A tryptophan on one of the target's helices lay at the heart of the site, flanked by other helical residues and by loops. The target was a Fic family protein from Gammaproteobacteria, and the binder was a helical minibinder of 86 residues.

Target sequence: MIPDRTGYSRGQLTPEIERKSRELLGYAISQQELRLMLYVHHCAMNDGYINQQRVSAPEREILRQWEARGFGGFGPDLSIEKSFWNAISEILWLGYVMPVCGALPYTEESSQ

Starting binder sequence: MSEEELEEAKRKKMRELIRQFEKDLREIVQKAKKNGISKKEVKKIFRKRFKKVMAPFREILGDDDEAEEELYVIYGYLVWKILYRN

In silico complex, binder last:
Amino acid sequence: MIPDRTGYSRGQLTPEIERKSRELLGYAISQQELRLMLYVHHCAMNDGYINQQRVSAPEREILRQWEARGFGGFGPDLSIEKSFWNAISEILWLGYVMPVCGALPYTEESSQ
Amino acid sequence: MSEEELEEAKRKKMRELIRQFEKDLREIVQKAKKNGISKKEVKKIFRKRFKKVMAPFREILGDDDEAEEELYVIYGYLVWKILYRN
């Protein structure tokens, strides 16, 4: 049965996302973190900074926690550590792209 | 056409668009190598094509704010894959 893409999996946490975040980041991310990763990724691709008017108080706390973990600087200037960038790129593919295309991101010789 | 058939057609189209994106960017990279143009410069030049390259994806994903952000996930991942992963 093909799941309903609009309400079932797009932007929702899945066991695959939890496993990937544990592997790449050392912990399982929350639903709020997943959505914030999407926004931060967009900011990095476009502006190089986060619009503080678009960030809620709970989201600011998440950004501080990411900074404490060494994932980057998320204040006036956006400076994302390379490993975190790679991790959120894979996580966001699983959460937002996979549901609409069915293609897993390519991973170099991850199976065998 | 049933909802299931419509959804599968969209997934197939998405996979086709991804394949075409990769083919086009790989061709640009090969030409850049022949002309001594760096990957950094290719990334900068290709970024200027964002709207044109991503327009077919936008037709499938929609026009809301989340769909717009998802376009950048697709773009960024595929560019990274092709330029830095081969």
């Amino acid at each position: 049965m093909i799941p309903d893409r609009t309400g079932y999996s797009r932007g929702q946490l899945t066991p695959e996302i939890e496993r990937k975040s544990r592997e790449l980041l050392g912990y399982a991310i929350s639903q709020q973190e997943l959505r914030l990763m999407l926004y931060v990724h967009h900011c990095a691709m476009n502006d190089g900074y986060i619009n503080q008017q678009r960030v809620s108080a709970p989201e600011r706390e998440i950004l501080r926690q990411w900074e404490a973990r060494g994932f980057g600087g998320f204040g006036p200037d956006l400076s994302i550590e390379k490993s975190f960038w790679n991790a959120i790129s894979e996580i966001l593919w699983l959460g937002y792209v996979m549901p609409v295309c069915g293609a897993l991101p390519y991973t170099e010789e991850s199976s065998q | 056409m049933s909802e299931e058939e419509l959804e599968e057609a969209k997934r197939k189209k998405m996979r086709e668009l991804i394949r075409q994106f990769e083919k086009d960017l790989r061709e640009i990279v090969q030409k850049a190598k022949k002309n001594g143009i760096s990957k950094k410069e290719v990334k900068k030049i290709f970024r200027k094509r964002f709207k044109k390259v991503m327009a077919p994806f936008r037709e499938i994903l929609g026009d809301d704010d989340e769909a717009e952000e998802e376009l950048y996930v697709i773009y960024g991942y595929l560019v990274w894959k092709i330029l830095y992963r081969n």

At the outset, that tryptophan, Trp93, was contacted by Ile18 from the binder's first helix and by Tyr77 and Leu78 from its third. Each step below was built on, and compared with, the best design up to that point, called the reference. All structures and outcomes were predicted by computation, and none was measured in an experiment.

## Step 1: I18V

I18V merited a look because it impaired predicted binding. Binder Ile18 had rested against target Trp93, whereas valine, one carbon smaller, kept no steady contact with the target. In this background the shorter side chain probably fell short of the indole ring. The starting design remained the reference.

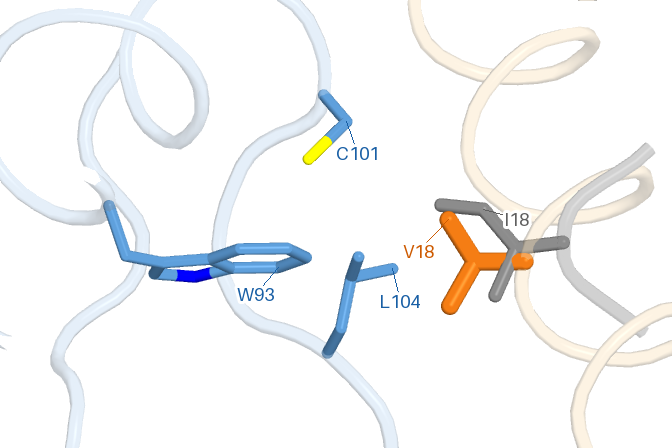
I18V beside target Trp93, Cys101 and Leu104, with the old side chain in gray, the new one in orange and target residues in blue. Each close-up shows one of several predicted models, with close polar atoms joined by dashes; the description keeps to bonds found in a majority of the models.

## Step 2: E69A

E69A was evaluated for its effect on binding, and the prediction was favorable. On the third helix, Glu69 had formed a salt bridge with target Arg35 and lain against target Leu38 and His42. Alanine gave up the bridge but kept both other contacts, suggesting that a small nonpolar group sufficed there. Elsewhere, binder Arg15 reached target Ala103, and binder Trp80 gained packing and a hydrogen bond with target Asn86. The replacement was carried forward.

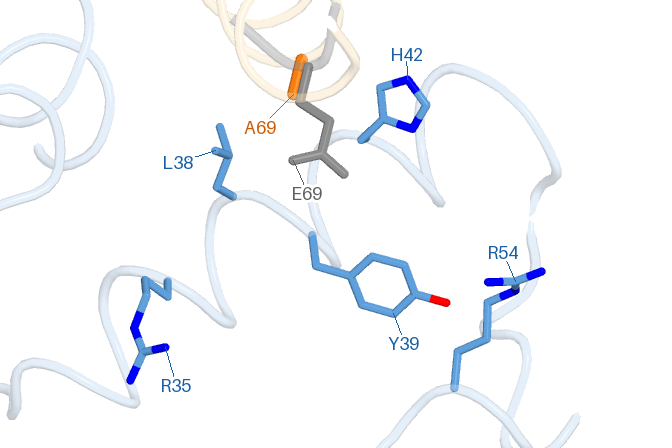
E69A with target Arg35, Leu38, Tyr39, His42 and Arg54.

## Step 3: I18V+E68A+V73I

If tested, I18V+E68A+V73I would be expected to come out far behind the reference. Binder Ile18 had contacted target Trp93 and Cys101, binder Glu68 had only grazed target His42, and binder Val73 had nestled among target His41, Leu92 and Val97. The variant could not be placed reliably on the target and was dropped. Crowding at position 73 may have compounded a loss of packing at position 18, but the effects could not be separated.

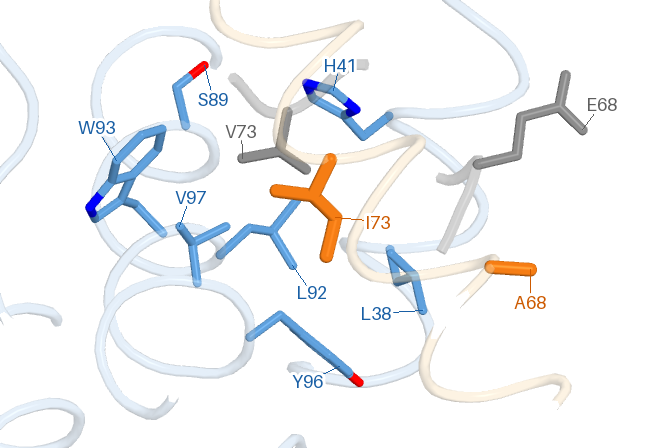
V73I and E68A with target Leu38, His41, Leu92, Trp93 and Val97 among the surrounding residues.

## Step 4: I74R

Introducing I74R was predicted to lower binding sharply. Ile74, on the third helix, had sat against target Trp93 and Val97, and with arginine no trustworthy bound arrangement emerged. A long, charged side chain was probably ill suited to this hydrophobic patch, where it would have to shed water without an obvious partner for its charge. Isoleucine was retained.

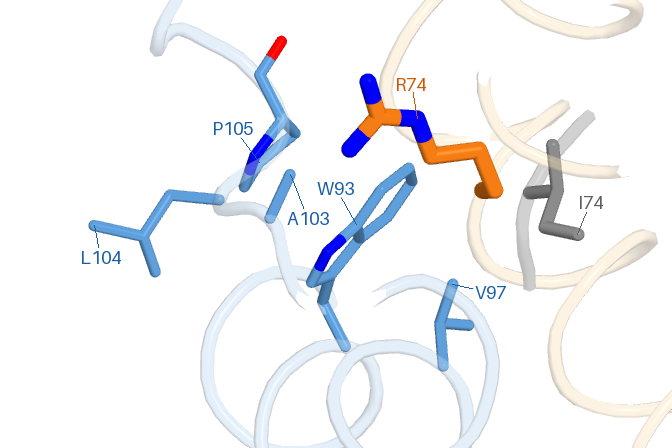
I74R laid onto the earlier design's pose, near target Trp93, Val97, Ala103, Leu104 and Pro105.

## Step 5: I18L

Taken on its own, I18L appeared to disfavor binding in the model. Binder Ile18 had touched both Trp93 and Cys101 of the target, but leucine kept only Cys101, and the hydrogen bond from binder Trp80 to target Asn86 also disappeared. Because the two side chains are isomers, shape rather than size was the likely cause. The reference was unchanged.

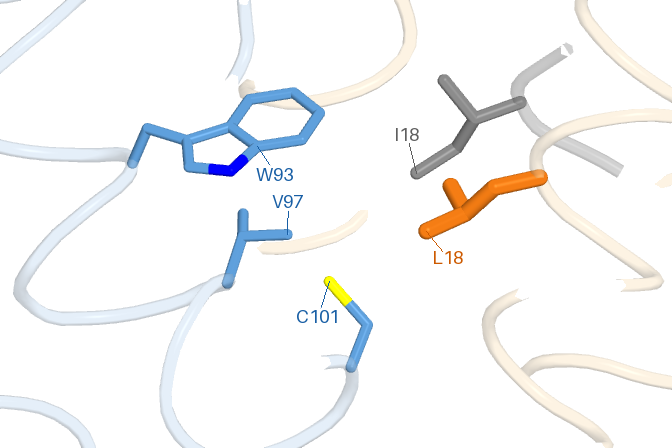
I18L with target Trp93, Val97 and Cys101.

## Step 6: Y72D

Y72D deserved attention because it improved predicted binding. Tyr72, on the third helix, had lain across target His42, Met45 and Asn46, with a hydrogen bond to Asn46. Aspartate preserved that bond and the Met45 contact while adding a hydrogen bond to His42, so a compact carboxylate seemed the better match for this polar pair. The backbone of binder Leu61 also bonded to target Arg10, although binder Trp80 lost its packing against target Asn86. This variant became the reference.

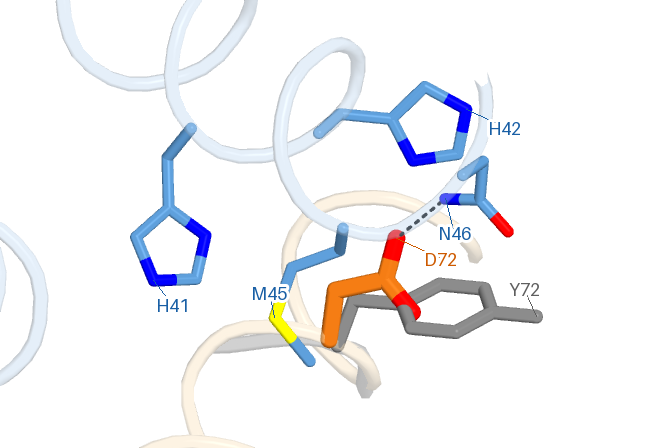
Y72D with target His41, His42, Met45 and Asn46.

## Step 7: E7R

E7R was assessed, and the computed verdict was unfavorable. Glu7, early in the first helix, had only brushed target Tyr8, and arginine settled against target Thr6 instead. Binder Trp80 regained its packing with target Asn86, but binder Leu61 lost its backbone bond to target Arg10. Repulsion from nearby target Arg5 was one possible cause. Glutamate was kept.

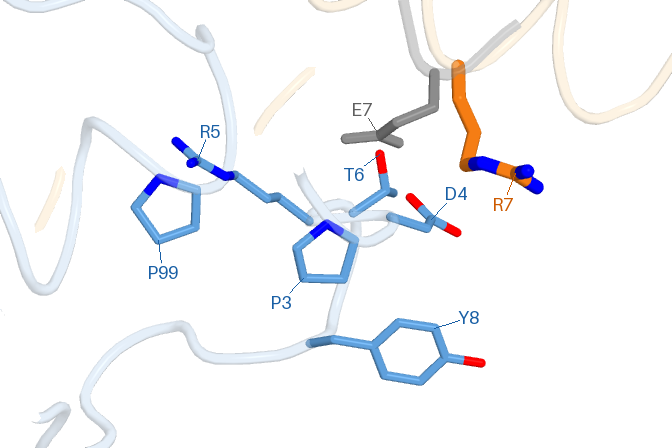
E7R with target Pro3, Asp4, Arg5, Thr6, Tyr8 and Pro99.

## Step 8: L61V

In a test, L61V would be expected to trail the reference. Leu61, on the second helix, had touched target Val100 and bonded through its backbone to target Arg10. Valine contacted both but lacked the hydrogen bond, perhaps because its branching close to the backbone shifted the helix. A new salt bridge from binder Glu66 to target Arg10 evidently did not compensate, and leucine stayed.

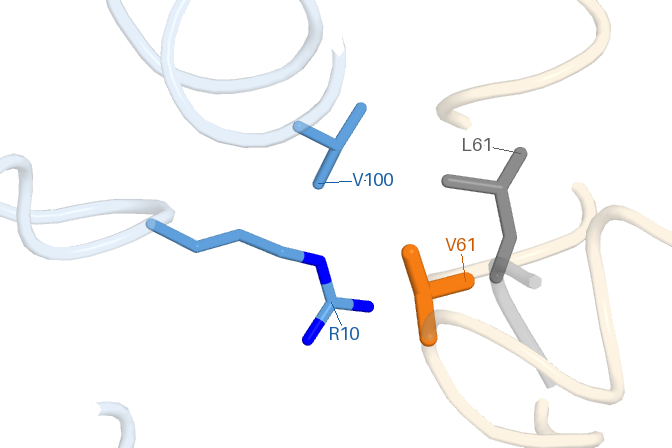
L61V with target Arg10 and Val100.

## Step 9: E70I

Introducing E70I raised modelled binding. Glu70, on the third helix, had paired with target Arg10 and contacted target Leu38 and Tyr96. Isoleucine lay against Arg10 and Tyr96, while binder Glu66 took over the salt bridge. The design thus appeared to gain a hydrophobic neighbor for the tyrosine ring without leaving the arginine unpaired. The replacement was adopted.

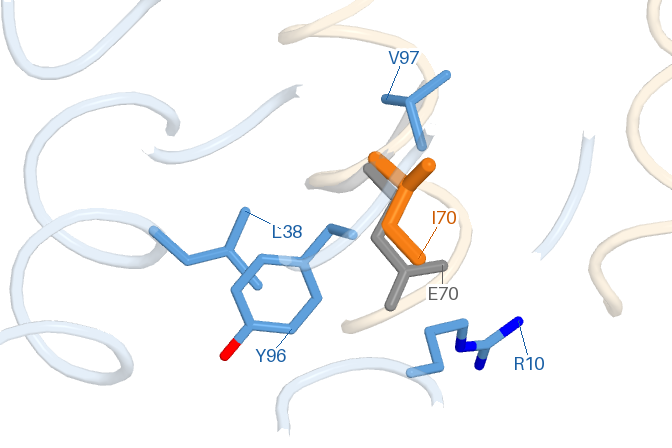
E70I with target Arg10, Leu38, Tyr96 and Val97.

## Step 10: M14L

By itself, M14L appeared to weaken predicted binding. Leucine at this first-helix position touched target Val100 and Cys101, as methionine had, so the local contacts did not explain the result. Farther away, binder Leu61 lost its backbone bond to target Arg10, and binder Tyr77 left target Pro105, hinting that the branched side chain altered how the binder sat. Methionine was retained.

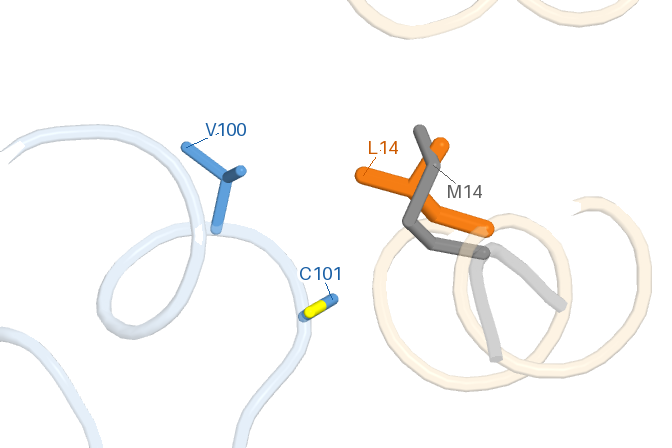
M14L with target Val100 and Cys101.

## Step 11: A67N+G76T+W80Q

A67N+G76T+W80Q merited a look because it improved computed binding. All three positions lay on the third helix. Binder Ala67 had made no steady contact, whereas asparagine hydrogen-bonded to target Arg10. Binder Gly76 had scarcely reached target Met45, whereas threonine fitted against target His41 and Trp85. Binder Trp80 had bonded to target Asn86, whereas glutamine rested against it and bonded to target Ser89.

On the binder's first helix, Arg11, Arg15 and Glu22 gained contacts with target Val100, Gly102 and Tyr106, respectively. Against this, binder Ile18 left target Cys101, binder Tyr75 left target Met45, and binder Leu61 lost its bond to target Arg10. Better filling and new hydrogen bonds plausibly outweighed the losses, although no single replacement could be credited. All three were carried forward.

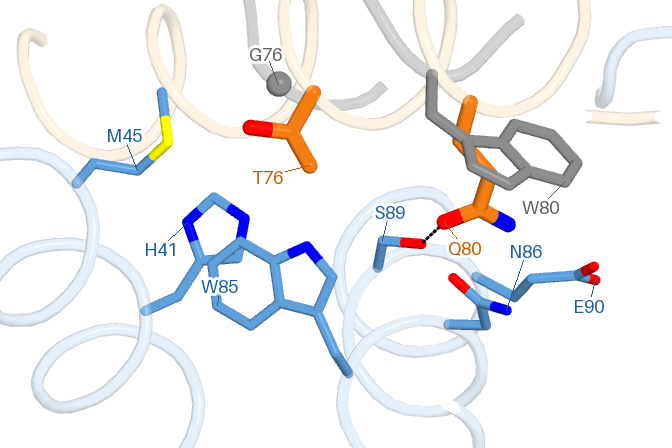
W80Q and G76T with target His41, Met45, Trp85, Asn86, Ser89 and Glu90.

## Step 12: R11E

R11E was evaluated, and the prediction for binding was unfavorable. Binder Arg11 had lain against target Tyr8 and Cys101 and hydrogen-bonded to the backbone of target Pro99 and Val100. Glutamate, which cannot donate such bonds, formed a salt bridge with target Arg5 instead. Binder Tyr77 and Ile82 also lost contacts with target Tyr106, as did binder Arg26 with target Ser111. The new ion pair seemed a poor exchange, and arginine was kept.

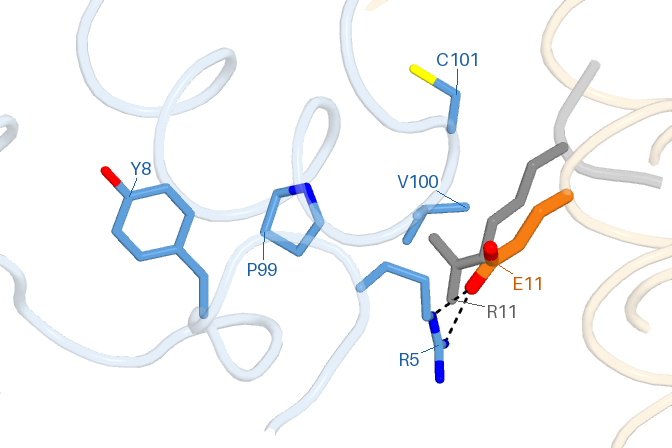
R11E with target Arg5, Tyr8, Pro99, Val100 and Cys101.

## Step 13: M14L

If tested in the updated background, M14L would be expected to fall behind the reference. Binder Met14 had spanned target Val100 and Cys101, but leucine now reached only Val100. Binder Thr76 gained a hydrogen bond to target His41, while binder Arg11, Glu22 and Arg26 lost contacts with target Val100, Tyr106 and Ser111, respectively. Together with step 10, this suggested that flexible methionine seated the first helix better, and it stayed.

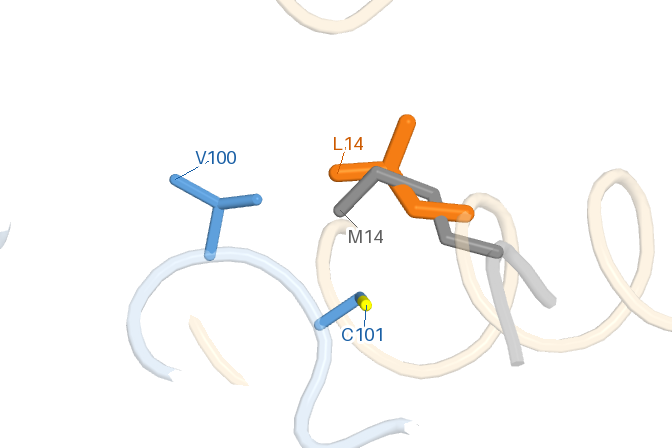
M14L beside target Val100 and Cys101.

## Step 14: R15M

Introducing R15M lowered predicted binding. Arg15, on the first helix, had run along target Cys101, Gly102 and Ala103, hydrogen-bonding to the Cys101 backbone. Methionine kept the first two contacts but could not supply the bond. Binder Arg11 also lost its bonds to the backbone of target Pro99 and Val100, so the two arginines may have held this segment jointly. The variant was set aside.

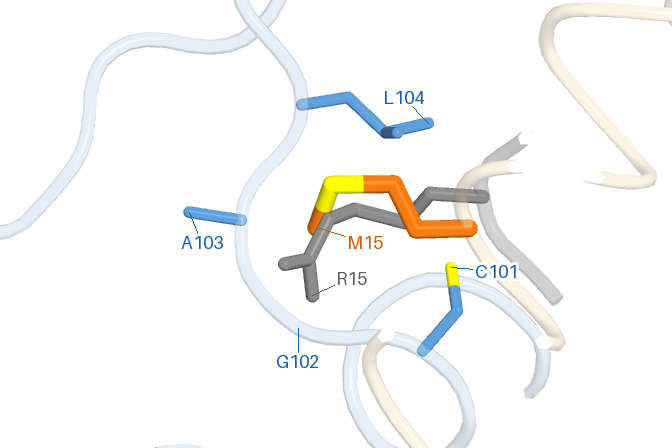
R15M with target Cys101, Gly102, Ala103 and Leu104.

## Step 15: I18V+E68D+L78F

Taken as a set, I18V+E68D+L78F appeared to disfavor binding strongly in the model. Binder residue 18 moved from target Trp93 to Leu104, binder residue 68 still only skimmed target His42, and binder Phe78 contacted target Trp93 as leucine had. Despite gains at binder Tyr75 and Thr76, binder Arg11 and Tyr77 lost hydrogen bonds to the backbone of target Val100 and Tyr106, respectively. Changing two neighbors of the tryptophan at once may have disturbed the fit around it. None of the three was kept.

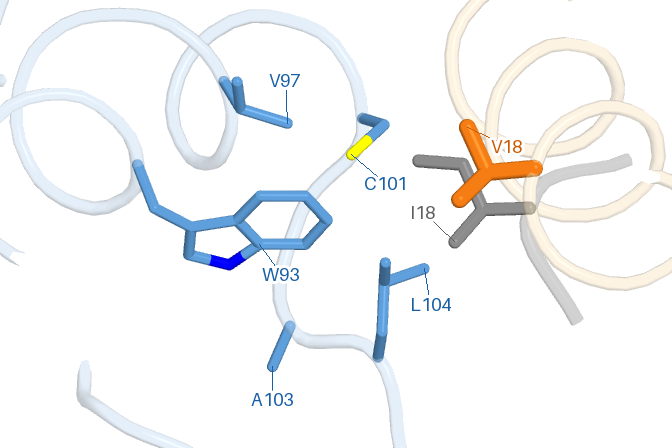
I18V, from the combined variant, with target Trp93, Val97, Cys101, Ala103 and Leu104.

## Step 16: I18V

I18V deserved another look because it left predicted binding about the same. Unlike in step 1, binder Val18 preserved isoleucine's contact with target Trp93, and it also reached target Ala103. Binder Phe57 met target Cys101, and binder Thr76 bonded to target His41. The cost of valine therefore seemed to depend on its surroundings, and it could not alone account for step 15. The reference kept isoleucine.

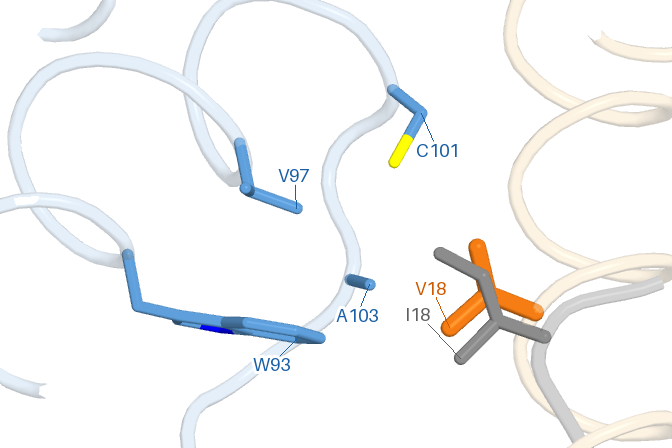
I18V with target Trp93, Val97, Cys101 and Ala103.

## Step 17: R11E+L61V+E68D

R11E+L61V+E68D was assessed, and the computed verdict was unfavorable. Binder Glu11 paired with target Arg5 and touched target Cys101 and Gly102, but lacked arginine's bonds to the target backbone. Binder residues 61 and 68 were marginal contacts before and after. Binder Arg15 slipped off target Gly102 and Ala103, and gains at binder Phe57, Tyr75 and Thr76 did not compensate. Step 12 made R11E a likely contributor, and the reference stood.

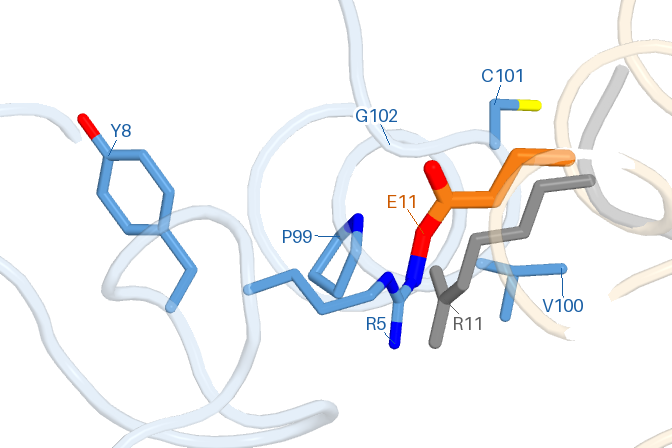
R11E, from the combined variant, with target Arg5, Tyr8, Pro99, Val100, Cys101 and Gly102.

## The final design and the target's preferences

The best design was that of step 11, which carried A67N+E69A+E70I+Y72D+G76T+W80Q, all on the third helix. It was predicted to bind far better than the starting design, with a confidently modelled interface.

Final binder sequence: MSEEELEEAKRKKMRELIRQFEKDLREIVQKAKKNGISKKEVKKIFRKRFKKVMAPFREILGDDDENEAILDVIYTYLVQKILYRN

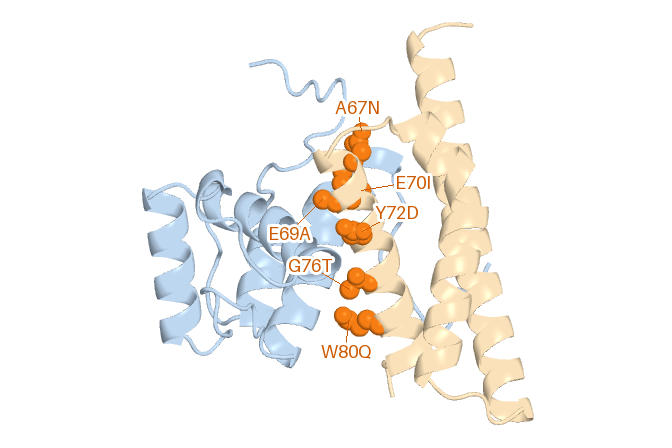
The final complex, with the target in pale blue, the binder in pale orange and the side chains that differ from the start as orange spheres.

The predictions favored a hydrophobic center, with binder Ile18, Ile74, Tyr77 and Leu78 around target Trp93, binder Val73 against target Leu92 and Val97, and binder Ile70 on target Tyr96. On the first helix, they favored flexible Met14 and the hydrogen-bond donors Arg11 and Arg15, which together held the target from Pro99 to Ala103.

Around that center, the preferred side chains were mostly compact or polar: binder Ala69 against target Leu38, binder Asp72 bonded to target His42 and Asn46, and binder Asn67, Thr76 and Gln80 as a group. Binder Glu66, Lys81 and Arg85 formed salt bridges with target Arg10, Glu90 and Glu108, respectively, although these positions were never varied.

Among single replacements, the predictions argued most strongly against arginine at binder position 74. They also disfavored giving up the arginines at 11 or 15, and placing leucine at 14 or 18, valine at 61 or arginine at 7. Valine at 18 was at best neutral, and both combinations that joined it to a bulkier central residue, at 73 or 78, fared far worse.